User: The target is a bacterial plasmid stabilization system protein.

Target sequence: MTTYRLSDAAQSDIIEILGWTHATFGAAARKRYEKLLATALRDVAVDPLRAGTNIRAELGEDVRSYHLRYSRERAKSETGLVKNPRHLLLYRALRPGLVGVGRVLHDSMEIERHLPDDYGDITF

Starting nanobody, numbered sequentially along its chain: QVQLQESGGGLVQAGGSLRLSCAVSGISVGKLWSYWYRQAPGKQRELVAIIIYFGKTNYADSAKGRFTISRDNTKNTVYLQMDNLKPEDTAVYYCNADNFDGEYWGQGTQVTVSS

Predicted complex (target, then binder):
């Protein structure tokens, strides 16, 4: 069975995103975004080459990105869905059956496929 | 109901500075991620500067070191400070903002940098 793990940086990214969402829009919005993140993580773990992924060789061997918008409909709940998700996963297959997630980023934080310098090298 | 209105554009000589303002009405600017785009004649619109949650920013390579995006929650306004302007910076500059629920665009303000 395919699974995933989060780097320390990816865990911190998620905490920051959900914390801001909760503070700005409240608990219901946070729960909707939590479901979207969980769905997207499962989606890339099940099929790392799924529709919506892109090769990111400039960030390292076997690195791919996946935008959360491609998991939006599958993450729908009783309170609705996230209409305008703006985050992407940076990940790679660590070995058969395991995907390592290195970052969860607002998509505007990369321009022309370049991340800000202070993001450093990505660990998976 | 949500409106974004740019101001501060105009004609400036190379090496000069301008500050663009994007006044936001109908929603608190703190509930938005905010962006400046520009479009030169005959070219595709390009992202120039970003400010998102917790004041995180990013810039296109052409703007780094010269342009600064900021926002003022008290005035409900997003700014683009443009220093050391070059003729290549001549474009219509657009304020853009969004969140999880919607996206909004301003009408644009012309910046012309003469040599």
């Amino acid at each position: 069975m395919t699974t995933y793990r989060l780097s320390d940086a990816a865990q911190s990214d998620i905490i920051e995103i959900l914390g801001w969402t909760h503070a700005t829009f409240g608990a219901a919005a946070r729960k909707r975004y939590e479901k979207l993140l969980a769905t997207a993580l499962r989606d890339v773990a099940v099929d790392p080459l799924r529709a919506g992924t892109n090769i990111r060789a400039e960030l390292g061997e076997d690195v791919r990105s996946y935008h959360l918008r491609y998991s939006r409909e599958r993450a729908k709940s009783e309170t609705g869905l996230v209409k305008n998700p703006r985050h992407l996963l940076l990940y790679r297959a660590l070995r058969p059956g395991l995907v390592g997630v290195g970052r969860v980023l607002h998509d505007s934080m990369e321009i022309e496929r370049h991340l800000p310098d202070d993001y450093g090298d990505i660990t998976f | 109901q949500v409106q974004l209105q740019e101001s501060g554009g105009g004609l400036v000589q190379a090496g000069g500075s301008l500050r663009l303002s994007c006044a936001v009405s109908g929603i608190s600017v703190g509930k938005l991620w905010s962006y400046w785009y520009r479009q030169a004649p005959g070219k595709q619109r390009e992202l120039v500067a970003i400010i998102i949650y917790f004041g995180k920013t990013n810039y296109a390579d052409s703007a780094k070191g010269r342009f600064t995006i900021s926002r003022d929650n008290t005035k409900n306004t997003v700014y683009l400070q443009m220093d050391n302007l070059k003729p290549e910076d001549t474009a219509v500059y657009y304020c853009n903002a969004d969140n999880f629920d919607g996206e909004y665009w301003g009408q644009g303000t012309q910046v012309t940098v003469s040599s």

Model: Every structure and outcome here comes from comparing computed models of the interface, not from measurement.

User: With the starting nanobody as the template, what happens to binding in the N58S mutant?

Model: It is predicted to drop sharply. In CDR2, the binder's N58 hydrogen-bonds to the backbone of target M109 and rests against M109, I111 and P116. The mutant cannot be placed reliably on the target, perhaps because serine cannot reproduce that bonding geometry.

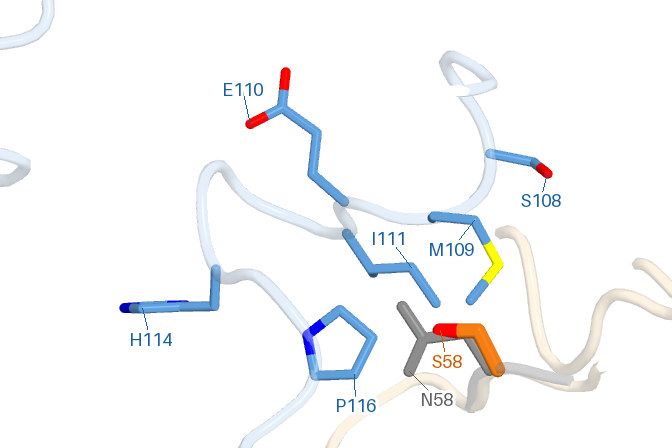
N58S overlaid on the template's pose near target M109, I111 and P116, with the old side chain gray, the new one orange and target residues blue. Here and below, any dashes link polar atoms that lie close in one sampled model; the text counts only contacts that most of the models share.

User: Would the D101K mutant outcompete the template for the target?

Model: No, it is expected to lose badly. This CDR3 aspartate only grazes target K83 and N84, yet reversing its charge leaves the binding mode uncertain. Repulsion from target K83 is possible, but such faint contacts explain little.

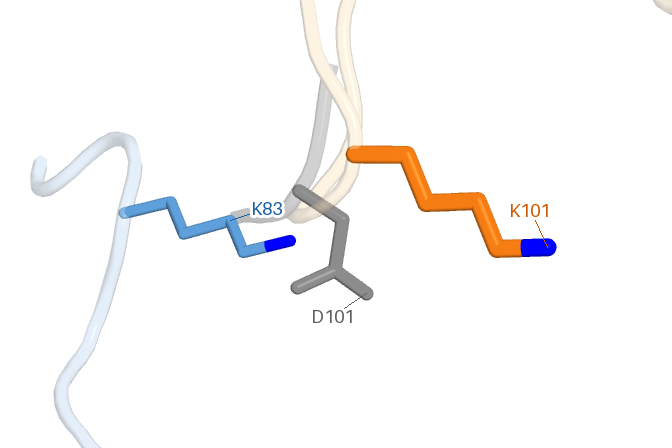
D101K overlaid on the template's pose beside target K83.

User: If the template acquires Y35S, which way does binding move?

Model: Downward, in the prediction. In CDR1, Y35 hydrogen-bonds to target R86 and lies against H106 and S108. Serine keeps a hydroxyl but seems too short to use it there, making no lasting contact. Binder K56 also loses touch with target M109.

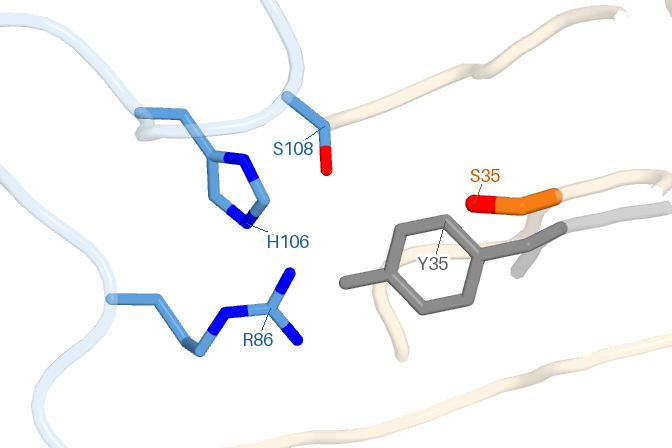
Y35S with target R86, H106 and S108.

User: After Y59L, does the nanobody bind more or less avidly?

Model: Much less avidly, as modelled. Y59 in CDR2 merely brushes target I111, and the mutant has no dependable placement. The contacts do not explain so large a loss.

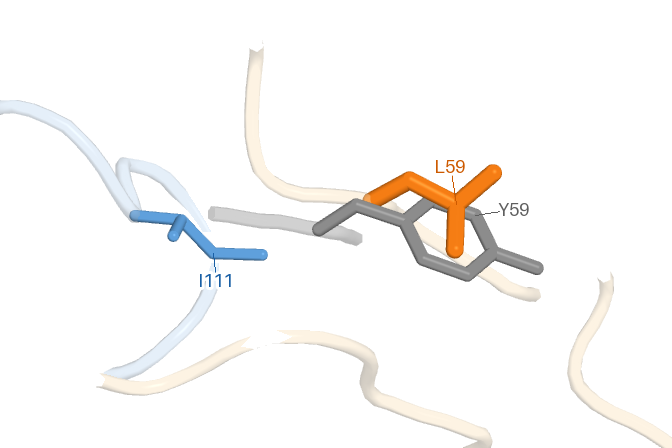
Y59L beside target I111.

User: Is the K31A mutant a stronger binder than the template, or a weaker one?

Model: A stronger one, by prediction. The CDR1 lysine leans on target T24 and F25, while alanine touches only F25. New hydrogen bonds join binder Y35 to target H106 and binder N58 to the backbone of target H114, although binder K56 leaves target M109 and binder E46 nears the like-charged target E112. A smaller side chain may let the interface settle better. K31A is carried into the template.

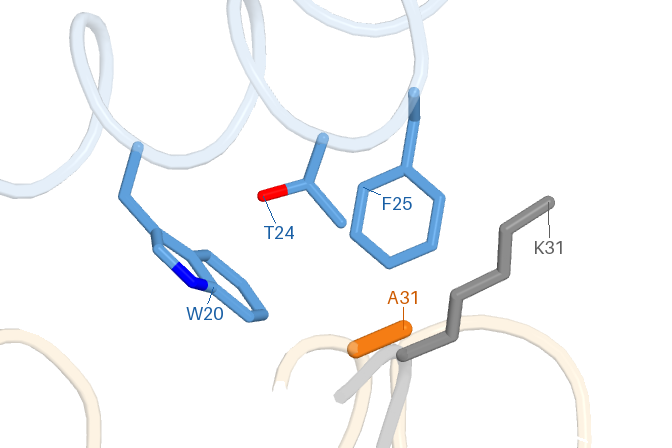
K31A with target W20, T24 and F25.

User: What does Y35L do to binding on this new template?

Model: Predicted binding falls steeply. The tyrosine now hydrogen-bonds to target R86 and H106, whereas leucine has no polar tip and only skims target S108. The hydrogen bond from binder D98 to target N84 also disappears.

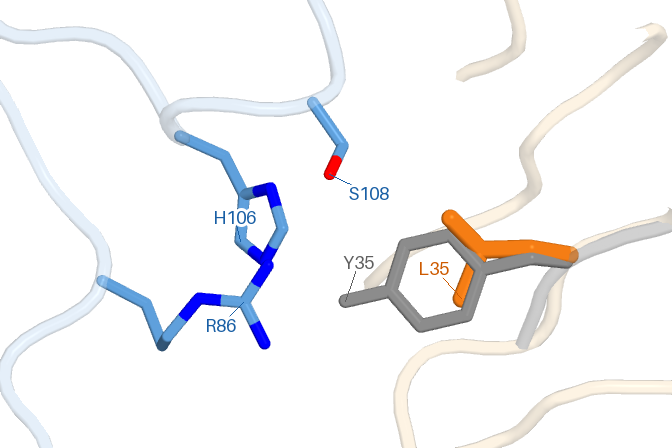
Y35L with target R86, H106 and S108.

User: Would Y35H outcompete the template?

Model: No, it is predicted to fall far behind. Histidine offers a polar ring and hydrogen-bonds to target S108, but gives up target R86 and H106. This suggests that the site needs a polar group held at tyrosine's full reach.

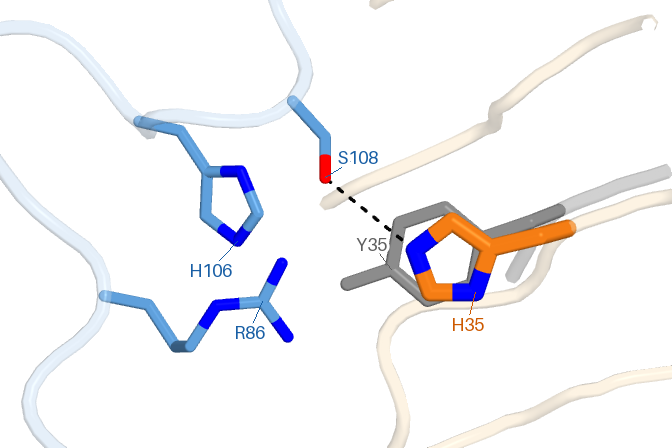
Y35H near target R86, H106 and S108.

User: Suppose the template takes on F100I. Where does binding go?

Model: Down, according to the models. F100 in CDR3 nestles among target W20, T21, F25, Y33 and V82. Isoleucine keeps the backbone hydrogen bond with target N84 but reaches only F25 and Y33 in that pocket, so a broad ring probably fills it better. The hydrogen bonds gained with K31A vanish too.

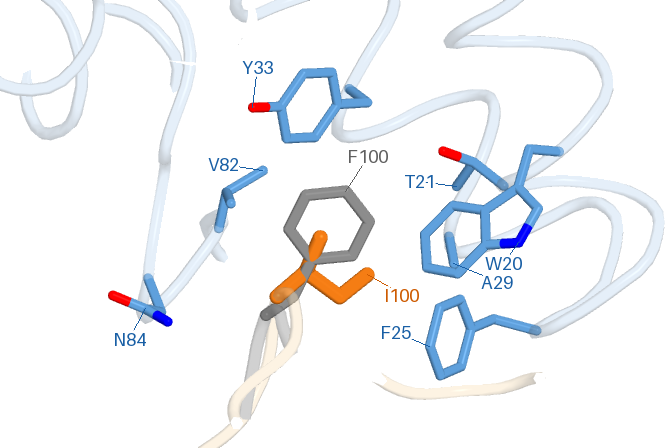
F100I among target W20, T21, F25, Y33, V82 and N84.

User: With I50H, is binding tighter or looser?

Model: Far looser, the prediction says. I50 in CDR2 sits against target S108 and M109, and histidine yields no trustworthy arrangement of the complex. A rigid ring may fit poorly in the space that the branched side chain occupies.

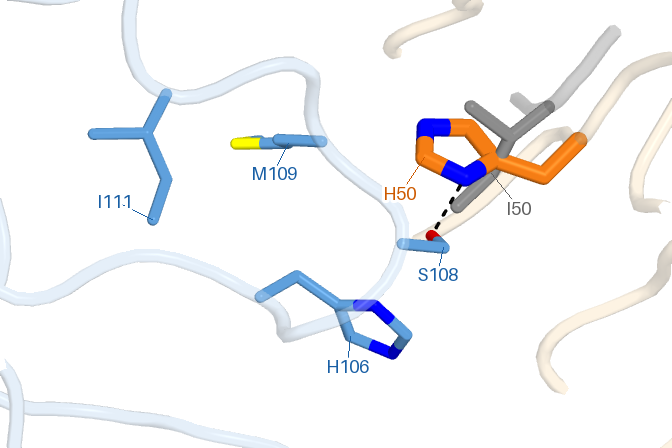
I50H with target H106, S108, M109 and I111.

User: Now that the template carries K31A, does Y35S make a stronger or a weaker binder?

Model: A much weaker one, as computed. Serine again holds no stable contact where tyrosine engages target R86, H106 and S108. The loss spreads: binder I50 leaves target M109, binder N99 leaves target F25, and binder D98 loses its hydrogen bond to target N84.

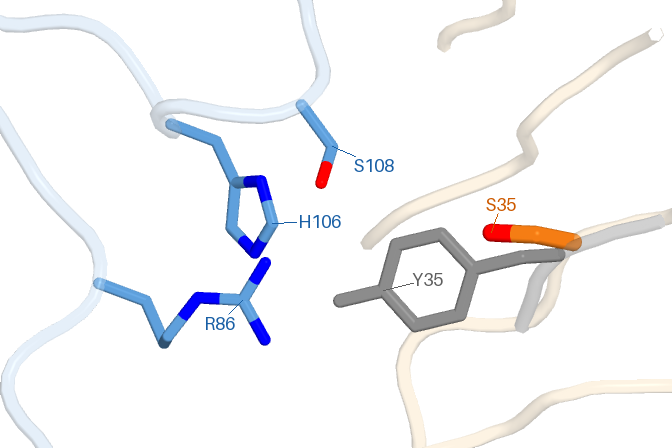
Y35S beside target R86, H106 and S108.

User: And what happens with N58S on this template?

Model: Binding is again expected to drop sharply. Here N58 hydrogen-bonds to the backbone of target H114 as well as M109. With serine the pose is unresolved, so K31A does not appear to make this position more forgiving.

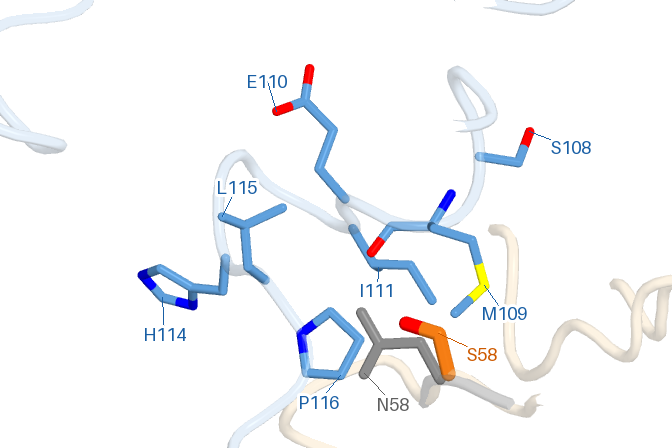
N58S overlaid on the template's pose near target M109, I111, H114 and P116.

User: Would N58D beat the template to the target?

Model: No, the models have it losing heavily. Aspartate still touches target M109, hydrogen-bonds to H114 and the E110 backbone, and forms a salt bridge with R113. However, it loses asparagine's bond to the target M109 backbone and its contacts with I111 and P116. Its side chain cannot donate a hydrogen bond, and the new pairings apparently do not compensate.

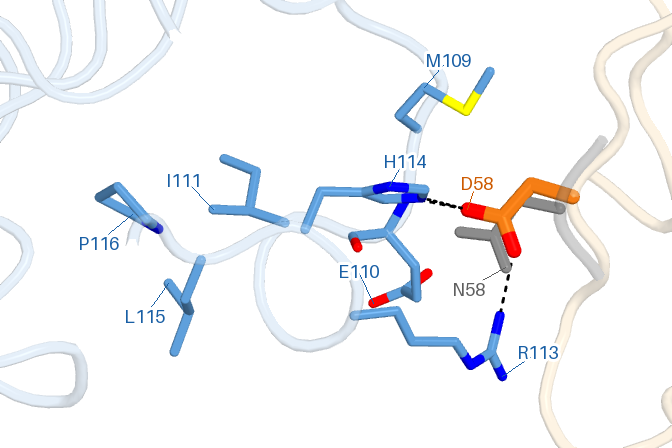
N58D with target M109, E110, R113 and H114.

User: If I52S enters the template, which direction does binding take?

Model: Steeply downward, by prediction. I52 in CDR2 presses against target H106 and M109. Small, polar serine probably cannot replace that nonpolar surface, and the mutant finds no convincing position on the target.

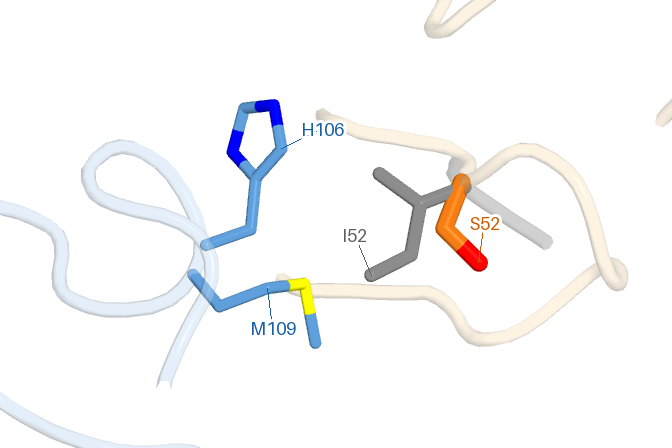
I52S overlaid on the template's pose near target H106 and M109.

User: After A31Y, does the nanobody hold on more or less avidly?

Model: Far less avidly, in the models. Tyrosine touches target T24 as well as F25, just as lysine does. Binder N58 loses its bond to the target H114 backbone, and binder I50 shifts from target M109 to I111. Bulk at position 31 may nudge the nanobody out of its preferred seating.

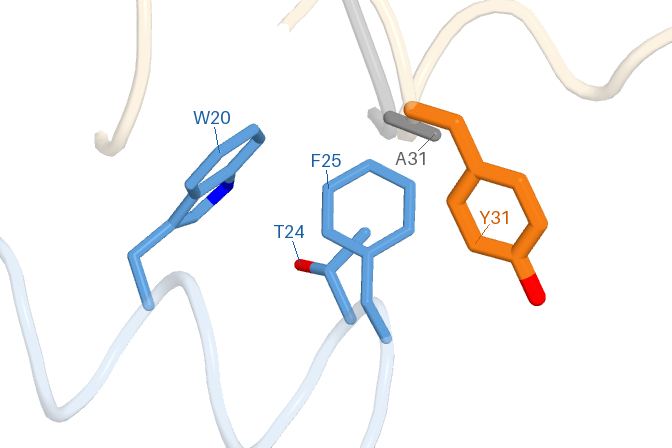
A31Y with target W20, T24 and F25.

User: Which describes Y53M better, stronger than the template or weaker?

Model: Weaker, as predicted. Y53 in CDR2 lies against target W20 and hydrogen-bonds to H87. Methionine keeps target W20 and adds I17, but loses that hydrogen bond, a plausible cause of the decline. Binder A31 also parts from target F25.

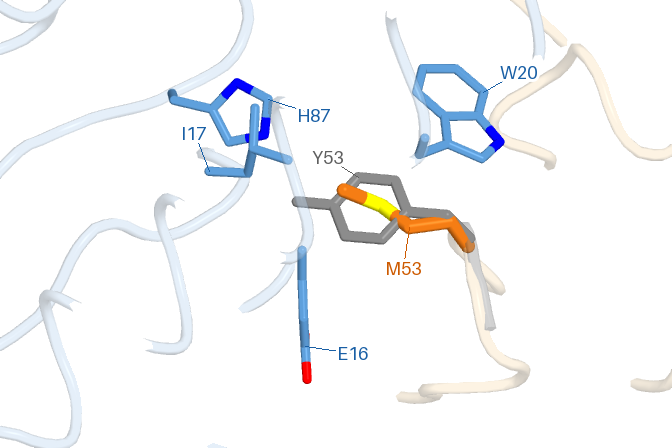
Y53M with target E16, I17, W20 and H87.

User: How does binding respond to N58T?

Model: It is predicted to fall a long way, and no reliable pose emerges. Threonine is polar but short and branched. Together with serine and aspartate, it suggests that bonding to the backbone at target M109 and H114 depends on asparagine's amide.

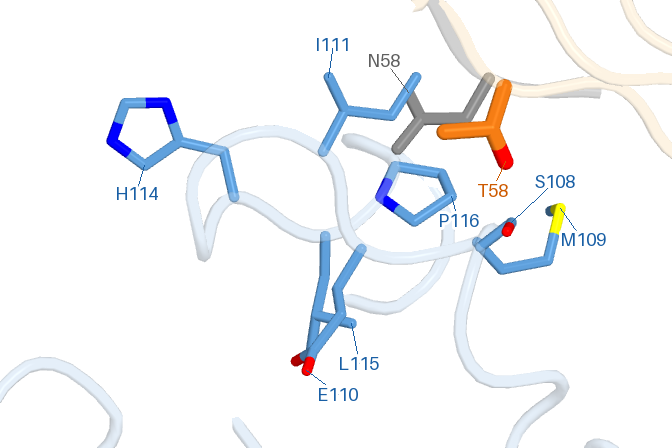
N58T overlaid on the template's pose near target M109, I111, H114 and P116.

User: Would the I52F mutant win a competition with the template?

Model: No, it is expected to lose by a wide margin, and its placement is uncertain. Phenylalanine is hydrophobic like isoleucine but larger. Since serine also fares poorly, the space beside target H106 and M109 seems to select for size and shape.

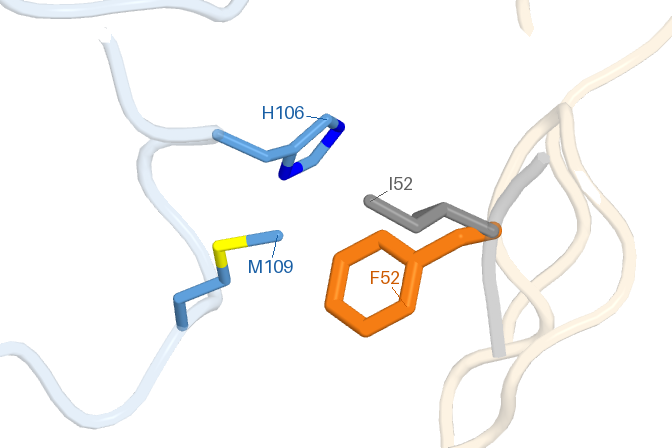
I52F beside target H106 and M109.

User: Were the template to gain I50F, how would binding shift?

Model: Sharply downward, as modelled. Isoleucine's fit against target S108 and M109 gives way to an ill-defined complex. Both histidine and phenylalanine do badly here, which points to ring bulk more than polarity.

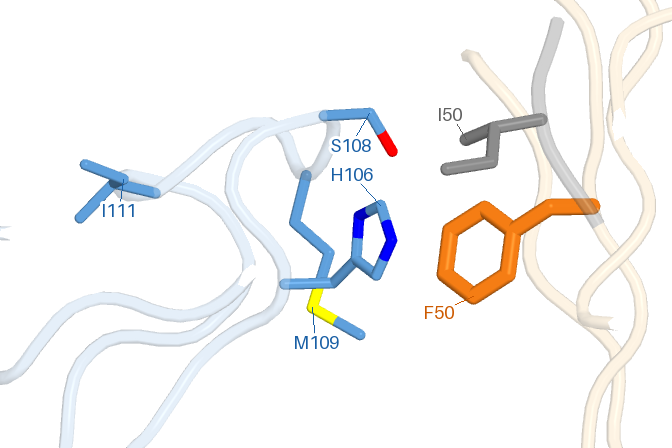
I50F with target H106, S108, M109 and I111.

User: After W33F, is the target bound more or less avidly?

Model: More avidly, the models predict. The smaller CDR1 ring keeps tryptophan's contacts with target W20, R86 and H106. Meanwhile binder F100 gains target R86 and H87 and lets go of F25, so trimming the ring may give CDR3 room to settle. W33F joins the template.

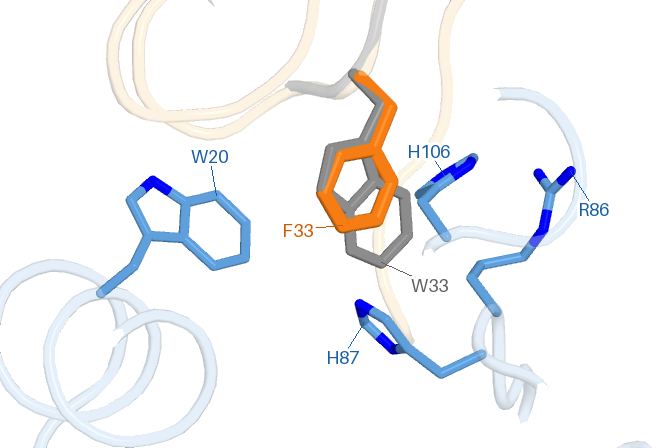
W33F with target W20, R86, H87 and H106.

User: Which design is best overall?

Model: The nanobody with the mutations K31A and W33F. It is predicted to bind far better than the starting design, and its interface is modelled with confidence.

Final sequence: QVQLQESGGGLVQAGGSLRLSCAVSGISVGALFSYWYRQAPGKQRELVAIIIYFGKTNYADSAKGRFTISRDNTKNTVYLQMDNLKPEDTAVYYCNADNFDGEYWGQGTQVTVSS

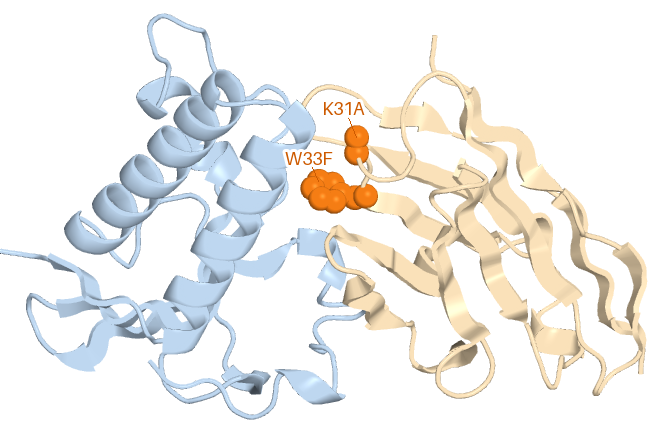
The whole final complex, with the target pale blue, the binder pale orange and the side chains changed by K31A and W33F as orange spheres.

User: What does this target want from a binder?

Model: The predictions favor aromatic side chains around target W20, R86, H87 and H106. On the binder, that means phenylalanine at 33 and 100, and tyrosine at 35 and 53, where hydrogen bonds reach target R86 and H87. Binder position 31, beside target F25, does best when small.

Around target M109, they favor isoleucine at binder positions 50 and 52, with asparagine at 58 bonding to the target backbone. Binder Y59 and D101 are worth keeping despite their faint contacts. Salt bridges from binder K56 to target E16 and binder D98 to target R86 are present in the final model, though no mutant tests them.

The changes to avoid, by these predictions, are bulk at binder position 31, rings at 50 or 52, serine at 52, shorter side chains at 35, loss of the ring at 53 or 100, and even close substitutes for N58.